# Designing an antibody against the ETV6 PNT domain

Our target was the PNT domain of bovine ETV6, a transcription factor that self-associates through this domain. The site spanned several helices and neighbouring loops, mixing nonpolar and charged side chains.

Here is the target: ALRMEEDSIRLPAHLRLQPMFWSRDDVAQWLKWAENEFSLRPIDSNTFEMNGKALLLLTKEDFRYRSPHSGDVLYELLQHILKQR

And here is the starting antibody Fv: VH: QVQLVQSGAEVKKPGASVKVSCKASGYTSTNYIINWMRQAPGQGLEWMGWIDLYNGDTTYADKFQGRVTFTLDTSISTAYMELSRLRSDDTAVYYCARTHRILPFLGSGKWGQGTLVTVSS VL: DVVMTQSPLSLPVTLGQPASISCRSSQSLLSSSDNNLLHWYLQKPGQSPQLLIYLGYIQKWGVPDRFSGSGSGTDFTLKISRVEAEDVGVYYCMQARQLPYTFGQGTKLEIK

The predicted pose of the binder on its target:
């Protein structure tokens, strides 16, 4: 079974709001959290200097362009979070 | 950096059981799982299953279902793999690896150093 | 189960020369987010496996730029642009698309 793909992701408490309601600071905290979770190369906070509403407008290609080393991981995580609602 | 330290080598007779430990240190997350793999001498790698470090849920590869049990002692950050009814073809190095639940085999440090289990009559 | 087939299984290479390893899966490894759930590992002599490339093409932090991954769906390639002595070992591709997770047979890279 593909059980892990169906389980909810366990976010820090302050990020459990729907991404649509994330502030700019929430997005920055999400990037840092993901960086630690996956041992990613450091992600410049200016790469996604935006709130959650703006973040949700980005395509996978936008994530990859902005962050070539981490964009696909970040996009996958965001899609997973959105599916939990 | 995450370190996983495994218990020492074991020699067993067919029909016995073996229990291998895997102690984690360093950064942790509620989203981490411990995967178990094995590698017979001179052979490739085989995934055996995982245990969720947060809630203890287990998933076993069908090949090992009924013979393998994964357990957890969270008080000492240690996962265990017990394989029963050992056969000579269970001789292998057994590895643990801590990875992320959502994208397995990402977000981990090095695998454990490996534990050689030799099954011989 | 998803069968992962690597070629070659033995790869002797002269230092400084390129190397290429193929991995084919019996089923597509694309996720619903269009990520290839295919990873490359190196097992150096006497060591446990270590991650080199994830999601088909992304270098793990700290991995030299001479390692690159490409491919999509069922056909994947790992390339080393200039082989160095420290690159010796067995290379594995691994799929994480569906259970049970499976590895290729391994490609043993040796210096001629």
């Amino acid at each position: 079974a593909l059980r892990m793909e169906e389980d909810s992701i366990r976010l820090p408490a302050h990020l459990r709001l729907q991404p649509m309601f994330w502030s700019r600071d929430d997005v920055a905290q999400w990037l840092k959290w993901a960086e630690n979770e996956f041992s990613l190369r450091p992600i410049d906070s200016n790469t996604f200097e935006m709130n959650g509403k703006a973040l949700l407008l980005l395509t996978k290609e936008d994530f990859r362009y902005r962050s070539p080393h981490s964009g696909d991981v970040l996009y996958e995580l965001l899609q997973h979070i959105l599916k939990q609602r | 950096q995450v370190q996983l330290v495994q218990s020492g080598a074991e020699v067993k007779k067919p029909g016995a059981s073996v229990k291998v430990s895997c102690k984690a240190s360093g950064y942790t997350s509620t989203n981490y799982i411990i995967n178990w793999m094995r590698q017979a001498p001179g052979q490739g790698l085989e995934w055996m299953g995982w245990i969720d470090l947060y809630n203890g849920d287990t998933t076993y590869a069908d090949k090992f279902q009924g013979r393998v049990t994964f357990t957890l002692d969270t008080s000492i950050s240690t996962a265990y793999m017990e394989l029963s009814r050992l056969r000579s073809d269970d001789t292998a190095v057994y590895y643990c690896a801590r990875t992320h639940r959502i994208l397995p085999f990402l977000g981990s440090g090095k695998w454990g150093q490996g534990t050689l289990v030799t099954v011989s009559s | 189960d998803v069968v992962m087939t690597q070629s070659p299984l033995s790869l002797p290479v002269t230092l400084g020369q390129p190397a290429s390893i193929s991995c084919r899966s019996s089923q597509s490894l694309l996720s619903s987010s269009d990520n290839n759930l295919l990873h490359w590992y190196l097992q150096k002599p006497g060591q446990s496996p270590q991650l080199l490339i994830y999601l088909g093409y992304i270098q793990k932090w700290g991995v030299p730029d001479r390692f690159s991954g490409s491919g999509s769906g069922t056909d994947f390639t790992l390339k080393i642009s200039r082989v160095e002595a420290e690159d010796v070992g067995v290379y594995y591709c691994m799929q994480a698309r569906q259970l049970p997770y499976t590895f290729g047979q391994g490609t043993k890279l040796e210096i001629k």

Binder residues always carry VH or VL; the rest belong to the target. Numbering runs sequentially along each chain, without an antibody scheme. Every structure and effect I describe came from computational prediction, and none was measured.

Initially, VH faced Arg10, Glu37 and Phe38, while VL reached Arg41, His69 and Glu76. Each variant was built on, and compared with, the best design so far, which I call the template.

## VH Asp52→Glu and VL Lys60→Val

Computed against the template, this pair was negative for binding. VH Asp52 had formed a salt bridge with Arg10. The longer glutamate paired with Arg3 instead, and VH Thr30 also let go of Arg10. VL position 60 only grazed Arg41 either way, so I suspect the loosened hold on Arg10.

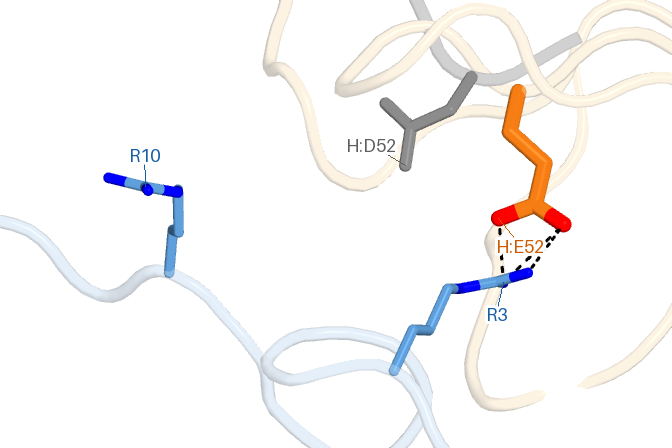
VH Asp52→Glu is shown with Arg3 and Arg10, the old side chain gray, the new orange and target residues blue. The close-ups each come from a single predicted structure, whose polar contacts are dashed; a bond that most other predictions lack is treated as absent in the text.

## VH Leu103→Lys and VL Gln98→Trp

Introducing these mutations lowered predicted binding sharply. VH Leu103, in CDR-H3, had rested against Phe38, Val73 and Glu76, while VL Gln98 had no stable contact. No reliable pose emerged, but placing a charge against that largely nonpolar patch was plausibly costly.

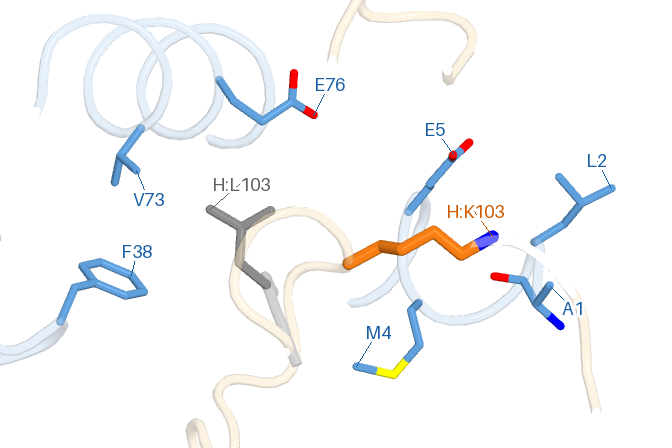
VH Leu103→Lys is shown with Phe38, Val73 and Glu76.

## VH Asp52→Gln, VH Tyr54→Gln, VH His100→Lys and VL Ile58→Asn

Under these mutations, predicted affinity went far down. In the template, VH Asp52 and VH Tyr54 held Arg10, VL Ile58 touched His69, and VH His100 lay against Ile9 and Phe38 while hydrogen-bonding to Glu37. With so much changed and no trustworthy pose, we cannot single out a cause.

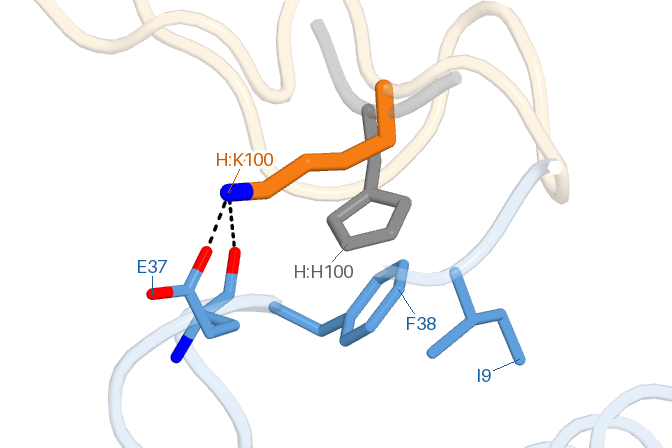
VH His100→Lys is shown with Ile9, Glu37 and Phe38.

## VH Leu106→Val, VL Ser31→Asn, VL Lys60→Ala and VL Ala96→Ser

As modelled, this variant engaged the target less strongly than the template did. VH Val106 settled against Phe38 and Val73, the VL Ala60 backbone bonded to Arg41, and VL Ser96 stayed uninvolved. However, VL position 31 lost its hydrogen bond to Glu76, and CDR-H1 lost contacts with Arg10. Those losses may have outweighed the gains.

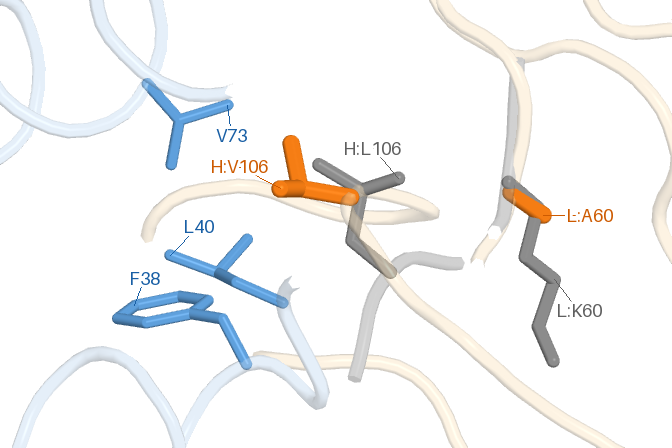
VH Leu106→Val and VL Lys60→Ala are shown with Phe38, Leu40 and Val73.

## VH Tyr54→Gln and VL Trp61→Gln

The computed outcome for this pair was about flat for binding. VH Tyr54 had lain against Arg10, and VL Trp61 against Arg41 and Pro42. Now VH Gln54 hydrogen-bonded to Ser8, while VL Gln61 touched Leu40 and made a backbone bond with Ser39. Glu37 lost bonds from VH Tyr27 and VH Ser29 but gained one from VH Tyr32. The trades apparently balanced, and the template stayed.

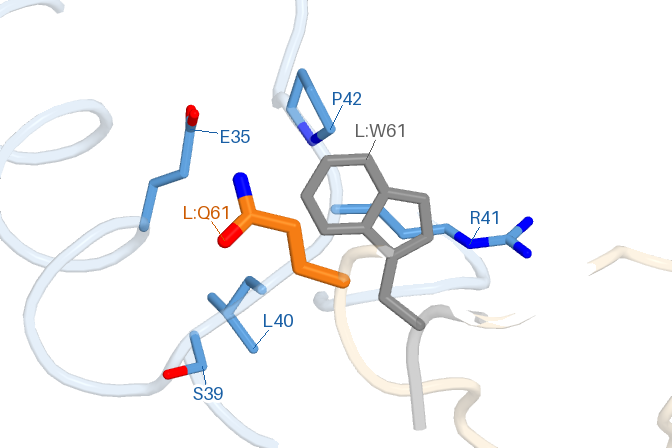
VL Trp61→Gln is shown with Ser39, Leu40, Arg41 and Pro42.

## VH Leu106→Val and VH Gly107→Pro

Introducing these CDR-H3 mutations lowered predicted binding. Both positions only brushed Phe38, before and after. Elsewhere, VH Tyr27 and VH Ser29 released Glu37 as other contacts formed. A similar exchange had just been tolerated, so the contacts did not fully explain this result.

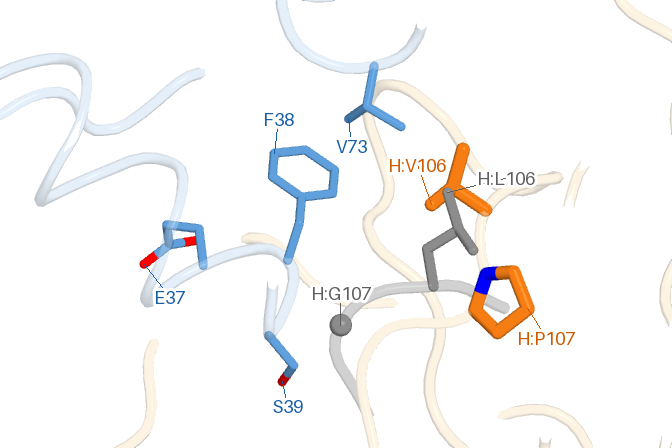
VH Leu106→Val and VH Gly107→Pro are shown with Phe38, Ser39 and Val73.

## VH Ser29→His and VH Arg101→Gln

Under this pair, expected affinity fell steeply. VH Ser29 had hydrogen-bonded to Glu37, while VH Arg101 had made a salt bridge with Asp7 and a bond to the Ser8 backbone. Histidine may have been too bulky, and glutamine cannot form a salt bridge, but the new pose was too uncertain to check either explanation.

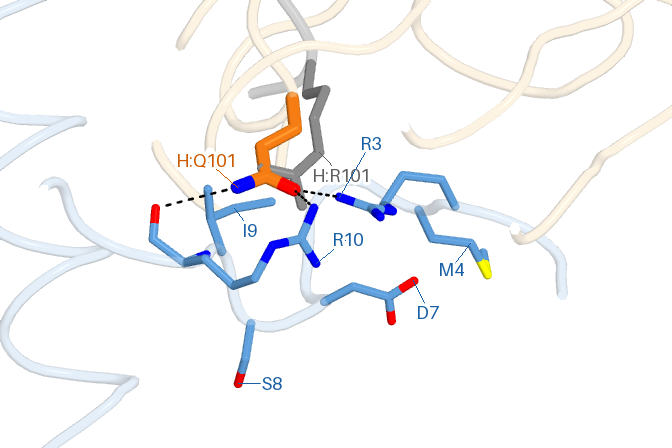
VH Arg101→Gln is shown with Asp7, Ser8 and Arg10.

## VH His100→Arg and VL Arg97→Asn

This variant was predicted to engage the target less strongly than the template. VH Arg100 formed a salt bridge with Glu37 but lacked histidine's contact with Ile9, and VH Tyr27 and VH Ser29 lost their bonds to Glu37. VL position 97 exchanged its salt bridge with Glu5 for a backbone bond with Met4. The new charge pair apparently could not cover those costs.

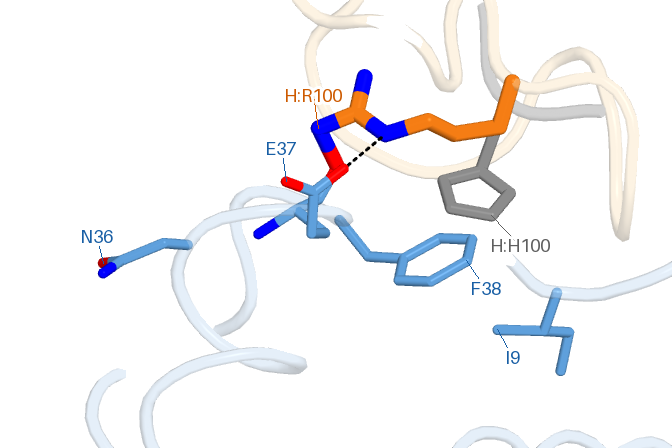
VH His100→Arg is shown with Ile9, Glu37 and Phe38.

## VL Ser33→Thr and VL Asp34→Met

Computed against the template, this CDR-L1 pair was slightly positive for binding. Threonine retained the hydroxyl and the hydrogen bonds to Glu76 and target Lys60. Methionine lay against that lysine, replacing a backbone bond. Added nonpolar contact may have helped, although VL Ser31 lost its bond to Glu76. Both mutations entered the template.

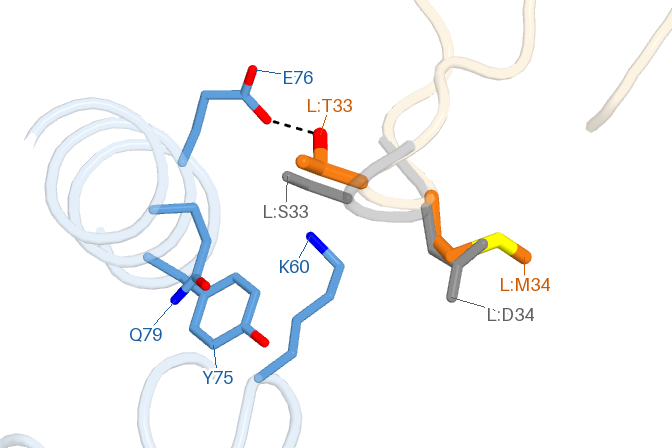
VL Ser33→Thr and VL Asp34→Met are shown with target Lys60, Tyr75, Glu76 and Gln79.

## VH Ser108→Gln and VL Gln59→Tyr

Introducing these mutations greatly lowered predicted binding. Neither original residue had a lasting contact with the target, and the variant could not be placed reliably. The contacts offered no explanation.

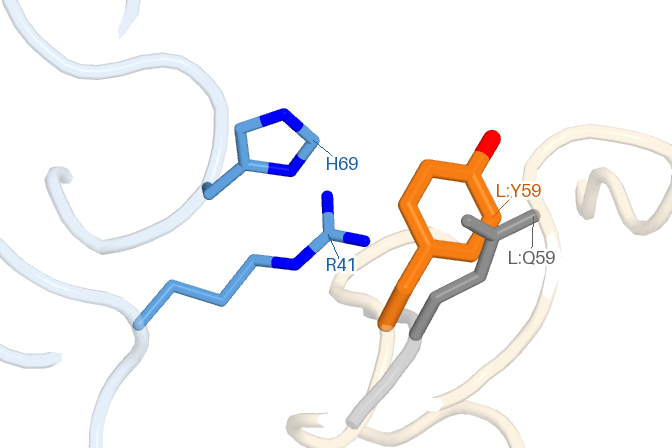
VL Gln59→Tyr is shown with Arg41 and His69.

## VL Ser31→Asn and VL Lys60→His

Under this pair, predicted affinity went up. VL Asn31 hydrogen-bonded to Glu76, which the shorter serine had by then only skimmed. VL His60 hardly met the target, but neighbouring VL Gln59 gained a bond to Arg41. The same asparagine had missed Glu76 in an earlier variant, so its value probably depended on its surroundings. Both mutations were carried forward.

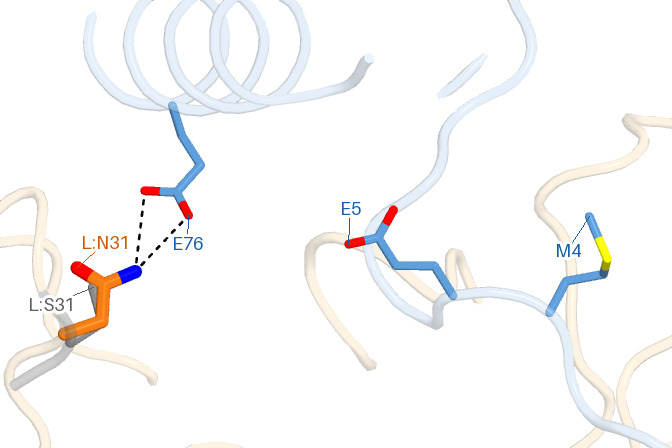
VL Ser31→Asn is shown with Met4, Glu5 and Glu76.

## VL Thr33→Ser and VL His60→Ala

As modelled, this variant engaged the target far less strongly than the template did. Serine kept the hydrogen bond to Glu76 but lost threonine's packing against Tyr75, Glu76 and Gln79. VL position 60 remained peripheral. The pose shifted, and VL Asn31 released Glu76. Threonine's methyl group may have steadied the loop, though it was not tested alone.

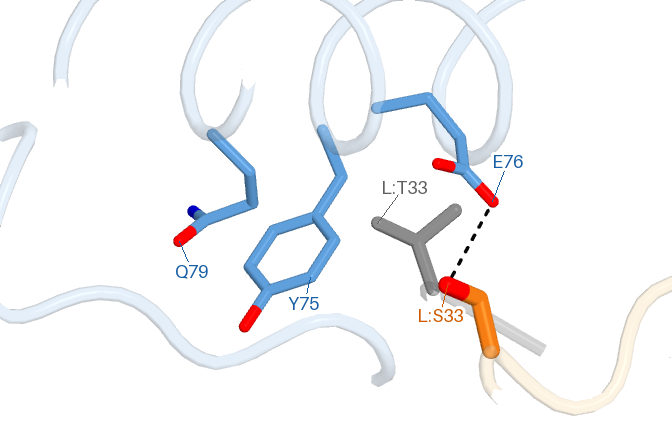
VL Thr33→Ser is shown with Tyr75, Glu76 and Gln79.

## VH Ile33→Leu, VH Leu106→Ala, VH Gly107→Pro and VL Gln59→Arg

The computed outcome for this set was positive for binding. VH Pro107 nestled against Phe38 and Leu40, while VH Ala106 gave up most of leucine's contact with Phe38. VH Ile102 also reached that ring. Proline had only brushed it when beside valine, so perhaps the smaller alanine made room. VH Leu33 made no stable contact, and VL Arg59 bonded to Arg41 through its backbone despite their like charges. All four joined the template.

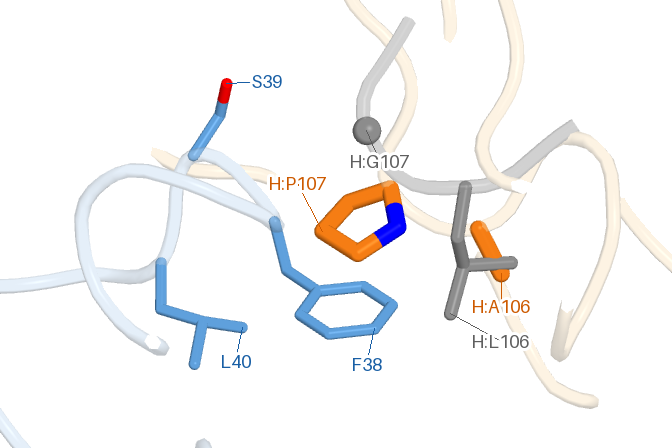
VH Gly107→Pro and VH Leu106→Ala are shown with Phe38, Ser39 and Leu40, the old binder overlaid on the new pose.

## VL His60→Arg and VL Trp61→Phe

Introducing these CDR-L2 mutations lowered predicted binding severely. Phenylalanine preserved tryptophan's contacts with Arg41 and Pro42, and VL Arg60 stayed marginal. Farther away, CDR-H1 lost contacts with Asn36 and Glu37. The local contacts did not account for so large a drop.

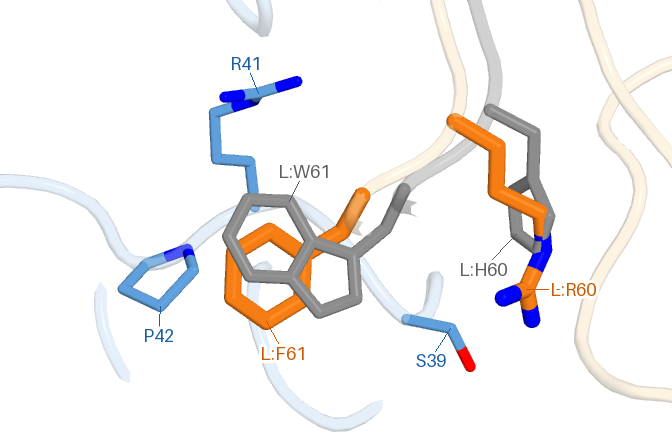
VL Trp61→Phe and VL His60→Arg are shown with Ser39, Arg41 and Pro42.

## VL Asn35→Lys and VL Ile58→Arg

Under this pair, modelled affinity went far down. VL Asn35 had hydrogen-bonded to both target Lys60 and Glu76, and VL Ile58 had leaned on His69. Both new side chains formed salt bridges with Glu76, but the pose moved and VH Ile102 left Phe38. A neutral amide, able to donate and accept, probably suited this mixed-charge spot better.

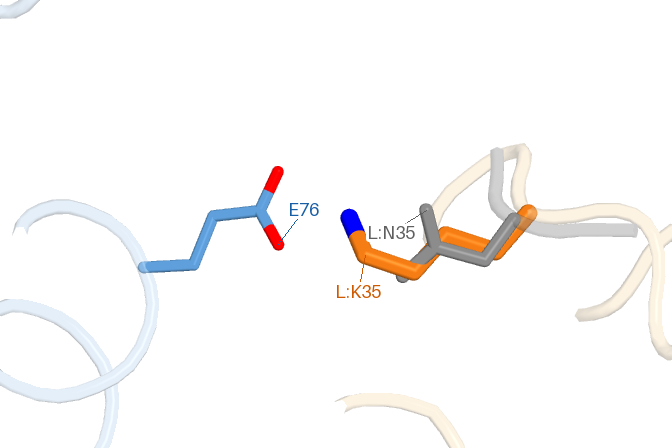
VL Asn35→Lys is shown with Glu76, the old binder overlaid on the new pose.

## VH Asn31→Ser and VH His100→Tyr

This variant was predicted to engage the target much less strongly than the template. Both original residues had hydrogen-bonded to Glu37, and VH Asn31 had also held the Arg10 backbone. Serine may have been too short and tyrosine too large, but there was no dependable pose to inspect.

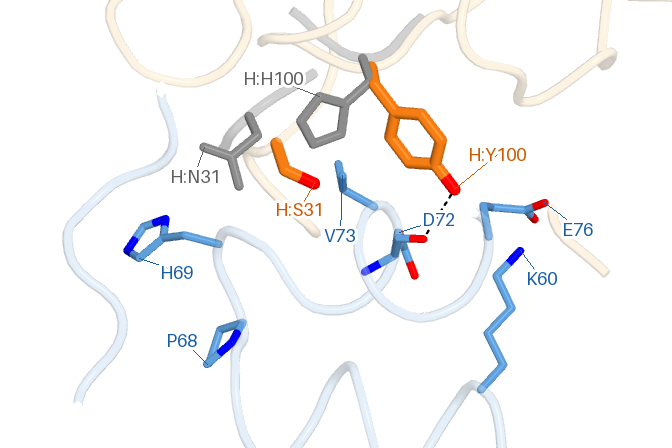
VH His100→Tyr and VH Asn31→Ser are shown with His69, Asp72, Val73 and Glu76, the old binder overlaid on the new pose.

## What this target wants from a binder

The best design combined VH Ile33→Leu, VH Leu106→Ala and VH Gly107→Pro with VL Ser31→Asn, VL Ser33→Thr, VL Asp34→Met, VL Gln59→Arg and VL Lys60→His. Its predicted binding was far better than the starting design's, with a confidently modelled interface.

Here is its sequence: VH: QVQLVQSGAEVKKPGASVKVSCKASGYTSTNYLINWMRQAPGQGLEWMGWIDLYNGDTTYADKFQGRVTFTLDTSISTAYMELSRLRSDDTAVYYCARTHRILPFAPSGKWGQGTLVTVSS VL: DVVMTQSPLSLPVTLGQPASISCRSSQSLLNSTMNNLLHWYLQKPGQSPQLLIYLGYIRHWGVPDRFSGSGSGTDFTLKISRVEAEDVGVYYCMQARQLPYTFGQGTKLEIK

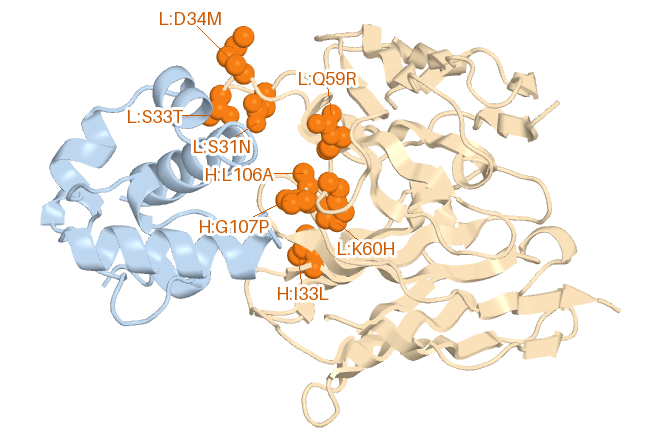
The final complex is shown with the target pale blue, the binder pale orange and side chains that differ from the start as orange spheres.

So what should you take away? The predictions favored nonpolar CDR-H3 side chains, namely VH Ile102, VH Leu103 and VH Pro107 beside a small VH Ala106, over the patch formed by Ile9, Phe38, Leu40, Val73 and Leu77.

Around that patch, they favored neutral hydrogen-bonding groups. VH Tyr27, VH Ser29, VH Asn31 and VH His100 met Glu37, while VL Asn31, VL Thr33 and VL Asn35 met Glu76. VH Tyr54 covered Arg10 and VL Trp61 covered Arg41, although a pair of glutamines did about as well there.

They disfavored variants that put lysine at VH position 103, replaced VH His100, trimmed VL Thr33, or met those glutamates with new positive charges. Because mutations always came in groups, these remain inferences, but the predictions favored preserving the packing and hydrogen-bond network over adding salt bridges.